Student: The target is a response regulatory domain-containing protein from Bacteria candidate phyla.

Target sequence: MSSISSRDDVFLGGVRVLVVDDSGPVRGLMTEILEQYGAAVTTVSSASEALEILAHERPDVLVSDLEMPDKDGYWLIGQIRGLPPWRGGATPAAALTGLTGPEERARILRAGFQYHIEKPVAPRKLAGIVAILAKAQSP

Starting minibinder: NELSEEEKRKIAEAAWWLRMGAAFIIKIRRRGGKPSPRLMKIYEELQKELRELGMDDEADEIDKKVKENQ

Predicted complex (target, then binder):
């Protein structure tokens, strides 16, 4: 019994995650995965909704798709980093994308994301990245 | 008849998400659990999305692995 619980070193109890992706099934899958690790997950389908929810919910971690219609993930992170920290401007953020390469990674980090997640990502790896980002918010 | 780079990327992403969903279901079953009805519905939606992009053979291959791990 105890060996089963200790096999998963990742635990997200108490971690509030905001997931932004324009695909309903993708939002659902990420919710199922992160909740299995104990996270409290809110999902939104657009960058504009994400900005609104961030102000109200004050998530511990943001996971955002970059490729969204209208306002993309680069727009979103730019808006967030323009906010004061008490409005969520310092929220740790990971970019989720199918685009790869050192130039794309450099652009993602310059935009204000702390982590570049290539699609697809293994469930435990996704949870692990969220855990790393949640700890970065500690004073 | 040649797929554009954008179409190839959409197919690759749909397949990647379906494989992630399948892997998660298989992981749950191998640990002695049962995937939730919500997870199974999500998996079926991901299957549908890949098939709508014309990739029935790949979707069937992934589904076979899921069924083999019951």
């Amino acid at each position: 019994m105890s060996s089963i619980s200790s096999r998963d070193d990742v635990f997200l109890g108490g971690v509030r995650v905001l997931v932004v992706d324009d695909s309903g099934p993708v939002r659902g899958l990420m919710t199922e995965i992160l909740e299995q690790y104990g996270a409290a997950v809110t999902t939104v389908s657009s960058a504009s909704e994400a900005l609104e929810i961030l102000a109200h919910e004050r998530p511990d971690v943001l996971v955002s798709d970059l490729e969204m219609p209208d306002k993309d993930g680069y727009w979103l992170i730019g808006q967030i980093r323009g906010l004061p920290p008490w409005r969520g401007g310092a929220t740790p953020a990971a970019a989720l994308t199918g685009l790869t390469g050192p130039e794309e990674r450099a652009r993602i980090l310059r935009a204000g994301f702390q982590y570049h997640i290539e699609k697809p990502v293994a469930p435990r790896k996704l949870a692990g990245i969220v855990a790393i980002l949640a700890k970065a918010q500690s004073p | 008849n040649e797929l554009s780079e954008e179409e190839k990327r959409k197919i690759a992403e749909a397949a990647w998400w379906l494989r992630m969903g399948a892997a998660f279901i298989i992981k749950i079953r191998r640990r002695g659990g049962k995937p939730s009805p919500r997870l199974m519905k999500i998996y079926e939606e991901l299957q549908k999305e890949l098939r709508e992009l014309g990739m029935d053979d790949e979707a069937d291959e992934i589904d076979k692995k899921v069924k083999e791990n019951q």

All structures and outcomes here are a model's predictions, plausible but unconfirmed by measurement.

The first mutant combines W17N and G21A in the binder's first helix. Trp17 lies against the target's Val26, Leu29, Met30, Leu96 and Lys119, while Gly21 grazes Leu29. What happens?

Tutor: The pair is predicted to be advantageous and becomes the running best. Asn17 keeps Val26 and hydrogen-bonds to Lys119, and Ala21 rests on Leu29. The binder's Met20 trades target Ile33 and Pro123 for Met30, Lys119 and Pro120, perhaps using room the tryptophan vacates. Neither substitution can be credited alone.

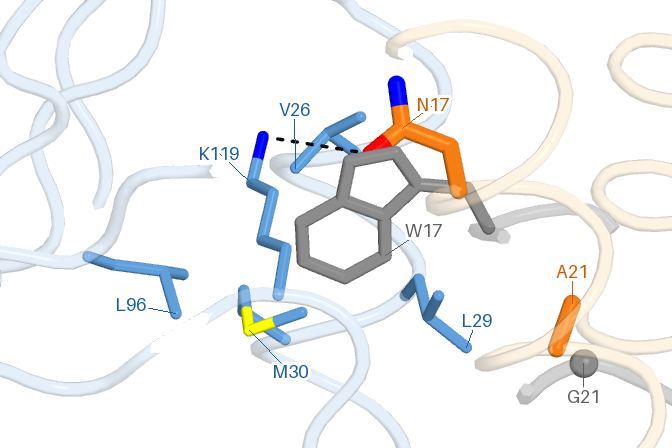
W17N and G21A near target Val26, Leu29 and Lys119, with old side chains gray, new ones orange and target residues blue. Each close-up shows one of several predicted models, with close polar atoms joined by dashes; the text follows the consensus of the predictions, so the two can differ.

Student: What about F24L? The binder's Phe24 contacts target Glu32, Ile33, Gln36 and Pro123.

Tutor: It is predicted to be tolerated, with no gain, so Phe24 stays. Leucine keeps all those partners but Gln36, which the binder's Ile28 picks up. An aromatic ring seems optional.

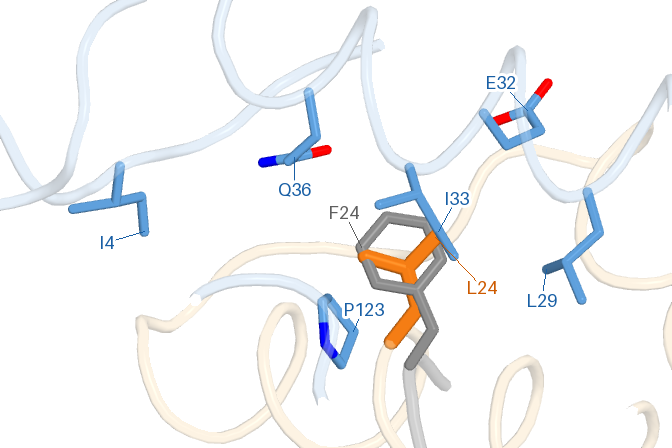
F24L beside target Glu32, Ile33, Gln36 and Pro123.

Student: And F24S, at that same patch?

Tutor: The prediction is severely damaging. The model cannot place this binder reliably, so there are no contacts to read. Small, polar serine probably leaves bare a surface that phenylalanine and leucine both cover.

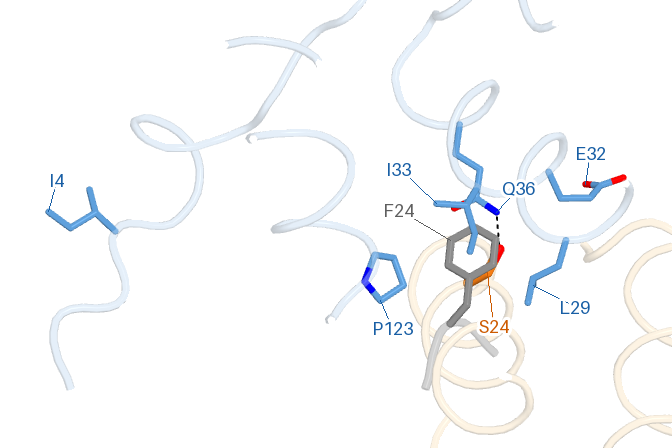
F24S with target Glu32, Ile33, Gln36 and Pro123.

Student: M20V changes the binder residue touching target Met30, Lys119 and Pro120. How does it fare?

Tutor: This too is predicted to be very damaging. Valine reaches only Leu29 and Pro120, and the binder's Asn17 loses its hydrogen bond. A short, branched side chain likely cannot match methionine's flexible reach.

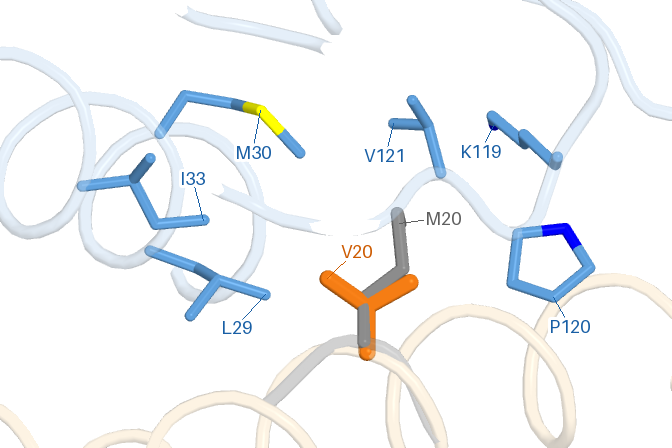
M20V among target Leu29, Met30, Lys119 and Pro120.

Student: In the binder's second helix, Leu46 sits on target Pro25. What does L46Q do?

Tutor: It comes out as strongly damaging in the prediction. Glutamine still meets Pro25, but the binder's Glu13 and Asn17 lose target Lys119 and Val26, respectively. Leucine may both suit the nonpolar proline ring and hold the helices in position.

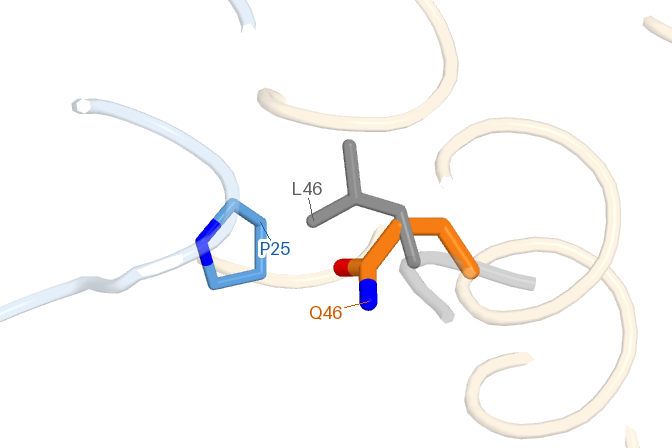
L46Q next to target Pro25.

Student: The binder's Asn17 touches target Val26 and hydrogen-bonds to Lys119. What about N17Y?

Tutor: That is predicted to be damaging. Tyrosine keeps both interactions, but the binder's Met20 leaves Lys119 and Pro120 for Ile33. This resembles the arrangement with Trp17, suggesting that a large ring displaces the methionine.

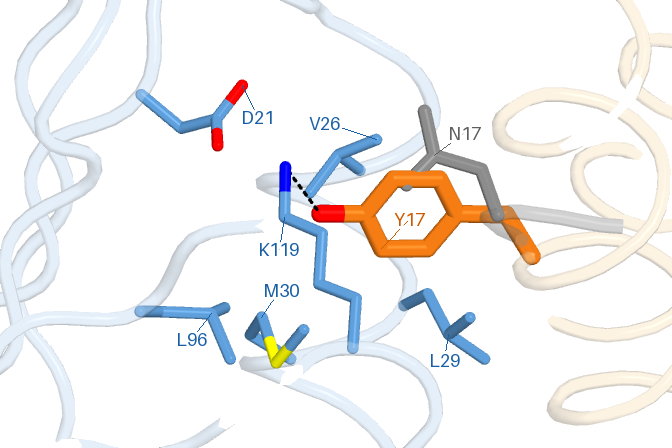
N17Y near target Val26 and Lys119.

Student: K27M replaces a binder lysine that forms a salt bridge with target Asp8. What follows?

Tutor: The substitution is predicted to be advantageous and joins the running best. Met27 only brushes Tyr37 and Pro123, so contacts explain little. An uncharged side chain may sit more comfortably beside those residues and the positive Arg124.

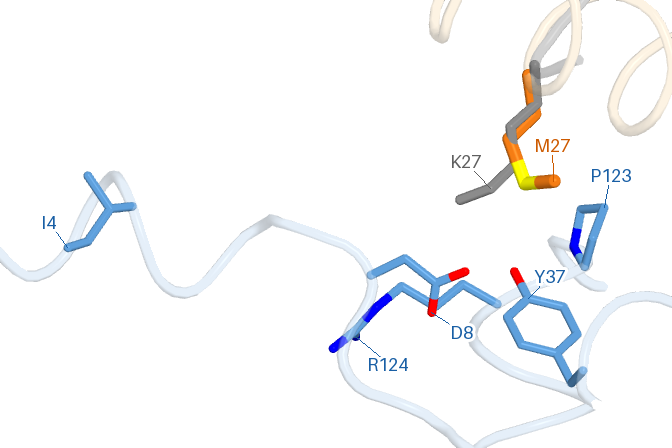
K27M with target Asp8, Tyr37, Pro123 and Arg124.

Student: Take A23L with L39H. The binder's Ala23 grazes target Pro123, and its Leu39 rests on Glu32.

Tutor: Together they are predicted to be severely damaging. Leu23 skims target residues Pro120 through Pro123, His39 skims Leu29 and Glu32, and the binder's Phe24 loses Gln36. Crowding at 23 or polarity at 39 could be responsible.

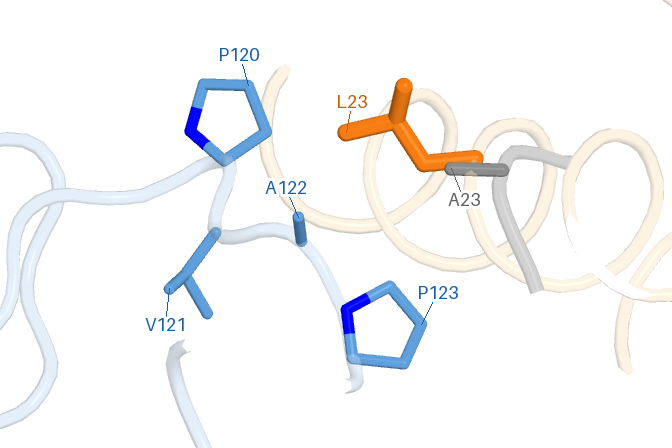
A23L beside target Pro120, Val121, Ala122 and Pro123.

Student: The binder's Arg38 lies against target Glu32 and forms a salt bridge with it. How does R38T do?

Tutor: Predicted to be tolerated, it leaves the running best unchanged. Threonine touches Glu32 without the charge pairing, so that bridge probably contributes little.

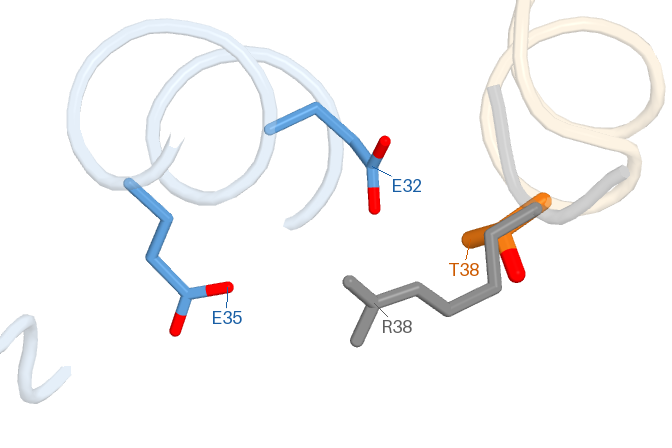
R38T near target Glu32 and Glu35.

Student: E13K reverses a binder charge close to the target's acidic Asp65 and Glu67. What is the result?

Tutor: The reversal is predicted to be damaging. Lys13 forms salt bridges with Asp22 and Asp65, while the binder's Met20 loses Met30. The contacts give no clear explanation, though the target's nearby Lys119 may disfavor another positive charge.

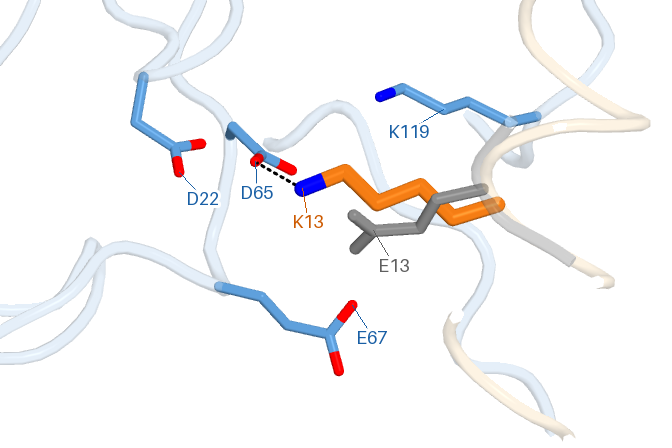
E13K among target Asp22, Asp65, Glu67 and Lys119.

Student: What about W16A? The binder's Trp16 covers target Gly98, Lys119 and Pro120.

Tutor: This is predicted to be advantageous, and Ala16 is carried forward. Alanine retains Lys119 and Pro120, and the binder's Arg19 now reaches Pro120 too. Less bulk may let the helix settle against this target loop.

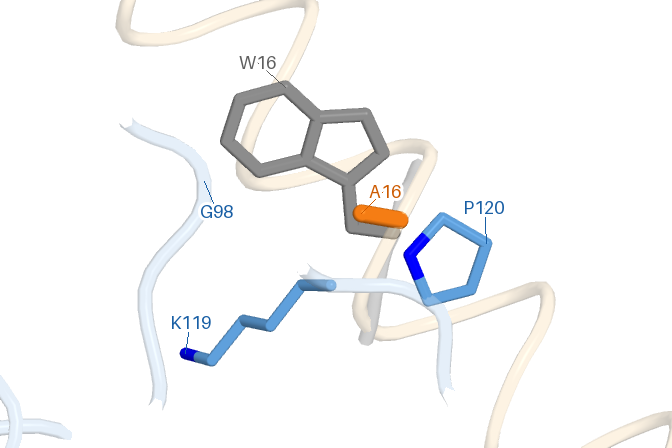
W16A beside target Gly98, Lys119 and Pro120.

Student: And L39A, where the binder's leucine meets target Glu32?

Tutor: The model predicts it to be tolerated, without improvement, so Leu39 remains. Alanine still touches Glu32, and the binder's Phe24 gains Leu29 as Met20 loses it. Size seems to matter little here.

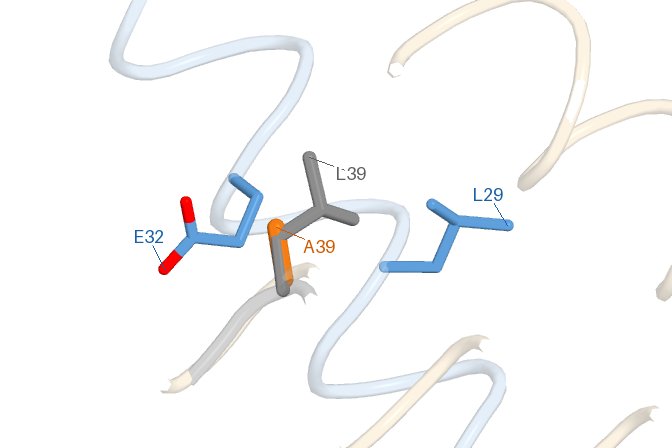
L39A near target Leu29 and Glu32.

Student: The binder's Arg31 is near target Arg124, a like charge. What does R31P do?

Tutor: It is predicted to be tolerated, but is not kept. Proline makes no lasting target contact. Any relief from repulsion seems small, or is offset by the binder's Met20 losing Leu29.

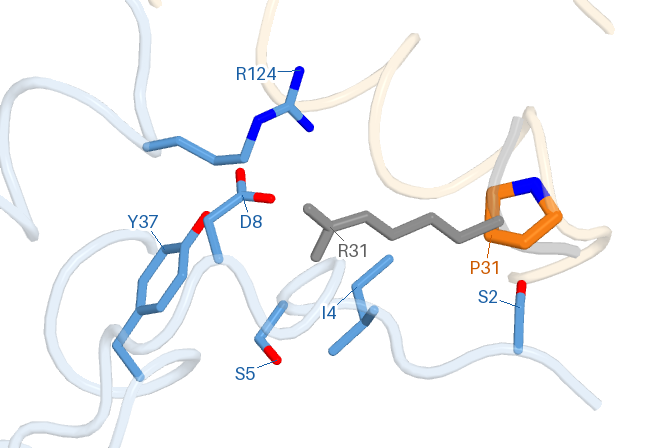
R31P with target Asp8, Tyr37 and Arg124.

Student: By now the binder's Arg38 only grazes target Gly28 and Glu32. What about R38Q?

Tutor: Again the prediction is a tolerated substitution, and the running best stands. Glutamine just brushes Glu32, consistent with a peripheral position that needs no charge.

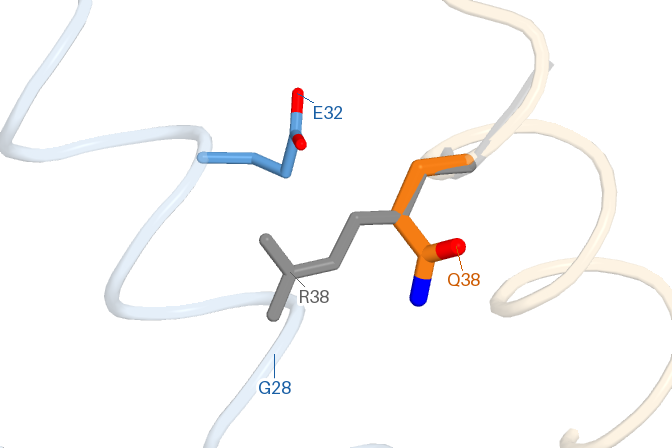
R38Q near target Gly28 and Glu32.

Student: Suppose F24Y comes with R38I. The binder's Phe24 contacts target Glu32, Ile33, Gln36 and Pro123, and Arg38 skims Gly28 and Glu32.

Tutor: That mutant is predicted to be damaging. Tyr24 hydrogen-bonds to the Glu32 backbone but loses Gln36, Ile38 grazes Glu32, and the binder's Ala16 loses Pro120. Since 38 accepts other substitutions, the added hydroxyl is the likelier cause, though it is not tested alone.

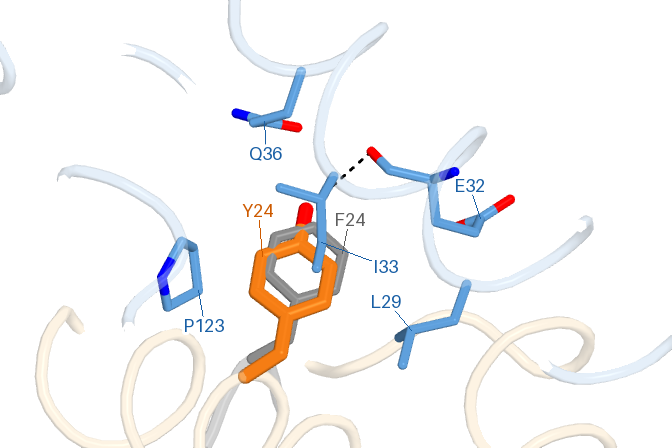
F24Y beside target Glu32, Ile33, Gln36 and Pro123.

Student: What happens with L46P, at the binder leucine on target Pro25?

Tutor: A heavily damaging effect is predicted. Pro46 has no steady target contact, and the binder's Ala16, Asn17 and Ser36 lose Pro120, Val26 and Glu32, respectively. Proline probably distorts the helix and, like glutamine, removes leucine's hydrophobic support.

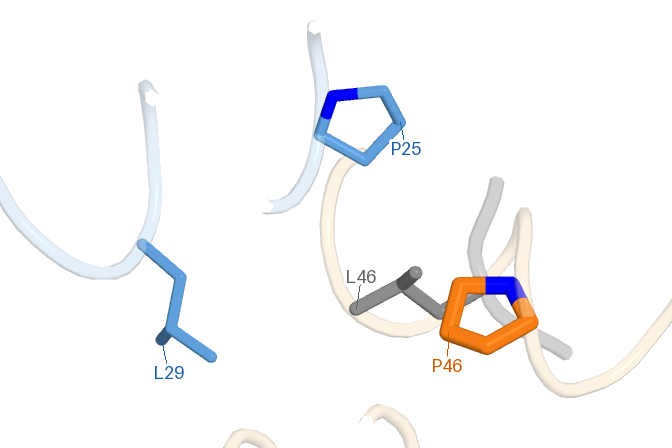
L46P near target Pro25 and Leu29.

Student: Consider E13D with L39M. The binder's Glu13 now pairs with target Lys119, close to Asp65 and Glu67, and Leu39 touches Glu32.

Tutor: The combination is predicted to be tolerated, and neither is adopted. Asp13 keeps the salt bridge while clearing the acidic neighbors. Met39 adds Leu29, which the binder's Met20 loses. Both substitutions conserve the original chemistry, which may explain the level outcome.

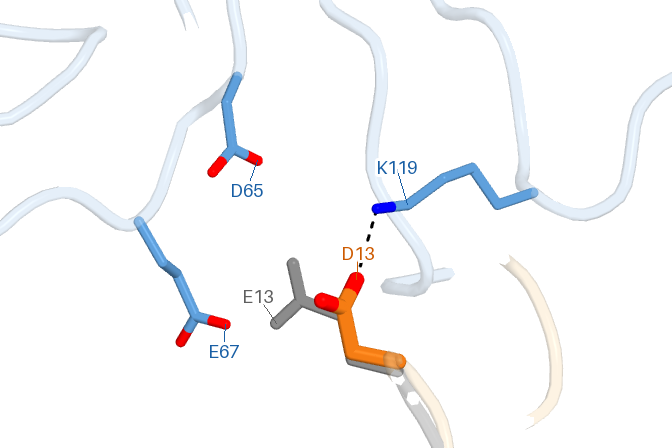
E13D among target Asp65, Glu67 and Lys119.

Student: The binder's Glu45 also touches target Pro25. How does E45L fare?

Tutor: It is predicted to be tolerated, with no benefit, so Glu45 stays. Leucine keeps the same contact, suggesting that extra hydrophobicity on this side of Pro25 adds little.

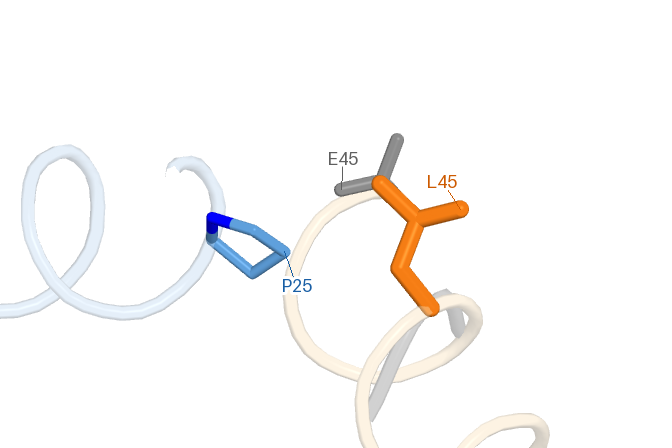
E45L next to target Pro25.

Student: And A21Y, where the binder's alanine rests on target Leu29?

Tutor: The prediction is that it is damaging. Tyrosine touches Leu29 and Pro25 and hydrogen-bonds to the Pro25 backbone, but the binder's Glu13 loses its bridge to Lys119. The ring may wedge the helix out of position.

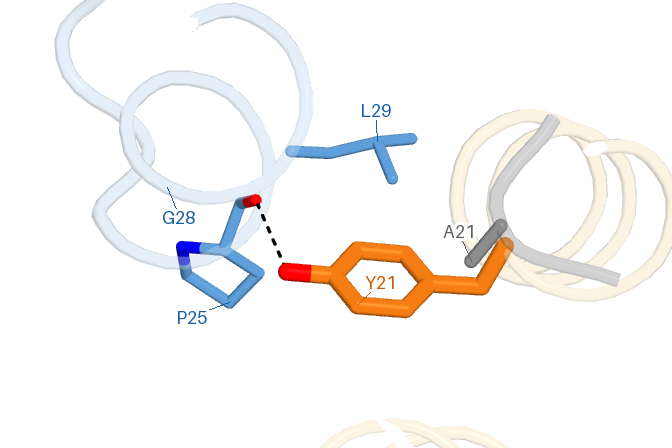
A21Y beside target Pro25, Gly28 and Leu29.

Student: Which design is best overall?

Tutor: The one carrying W16A, W17N, G21A and K27M, predicted to be far better than the start: NELSEEEKRKIAEAAANLRMAAAFIIMIRRRGGKPSPRLMKIYEELQKELRELGMDDEADEIDKKVKENQ

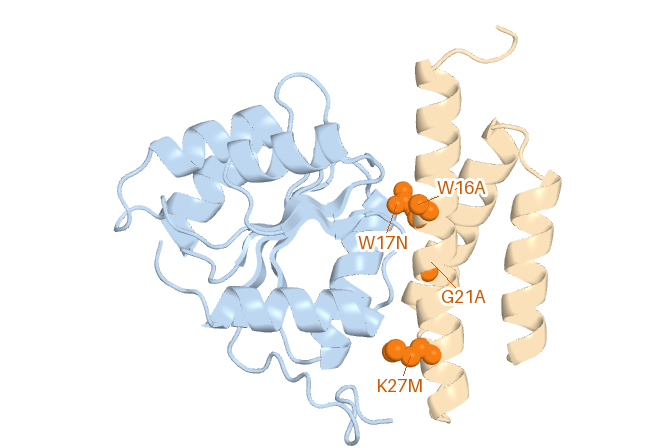
The final complex, with the target pale blue, the binder pale orange and side chains that differ from the start as orange spheres.

Student: What does this target want from a binder?

Tutor: The predictions favor hydrophobic side chains at three binder positions: a long, flexible methionine at 20, spanning target Leu29, Met30 and the Lys119 to Val121 loop; phenylalanine or leucine at 24, over Ile33 and Pro123; and leucine at 46, on Pro25. Around them they favor compact residues, namely alanine at 16 and 21 and asparagine at 17, along with methionine at 27 and an acid at 13 facing Lys119. Binder positions 31, 38, 39 and 45 look more permissive.

They disfavor large rings at 16, 17 and 21, valine at 20, serine at 24, glutamine or proline at 46, and lysine at 13. Added hydrogen bonds or salt bridges do not appear to compensate for disturbing the central packing.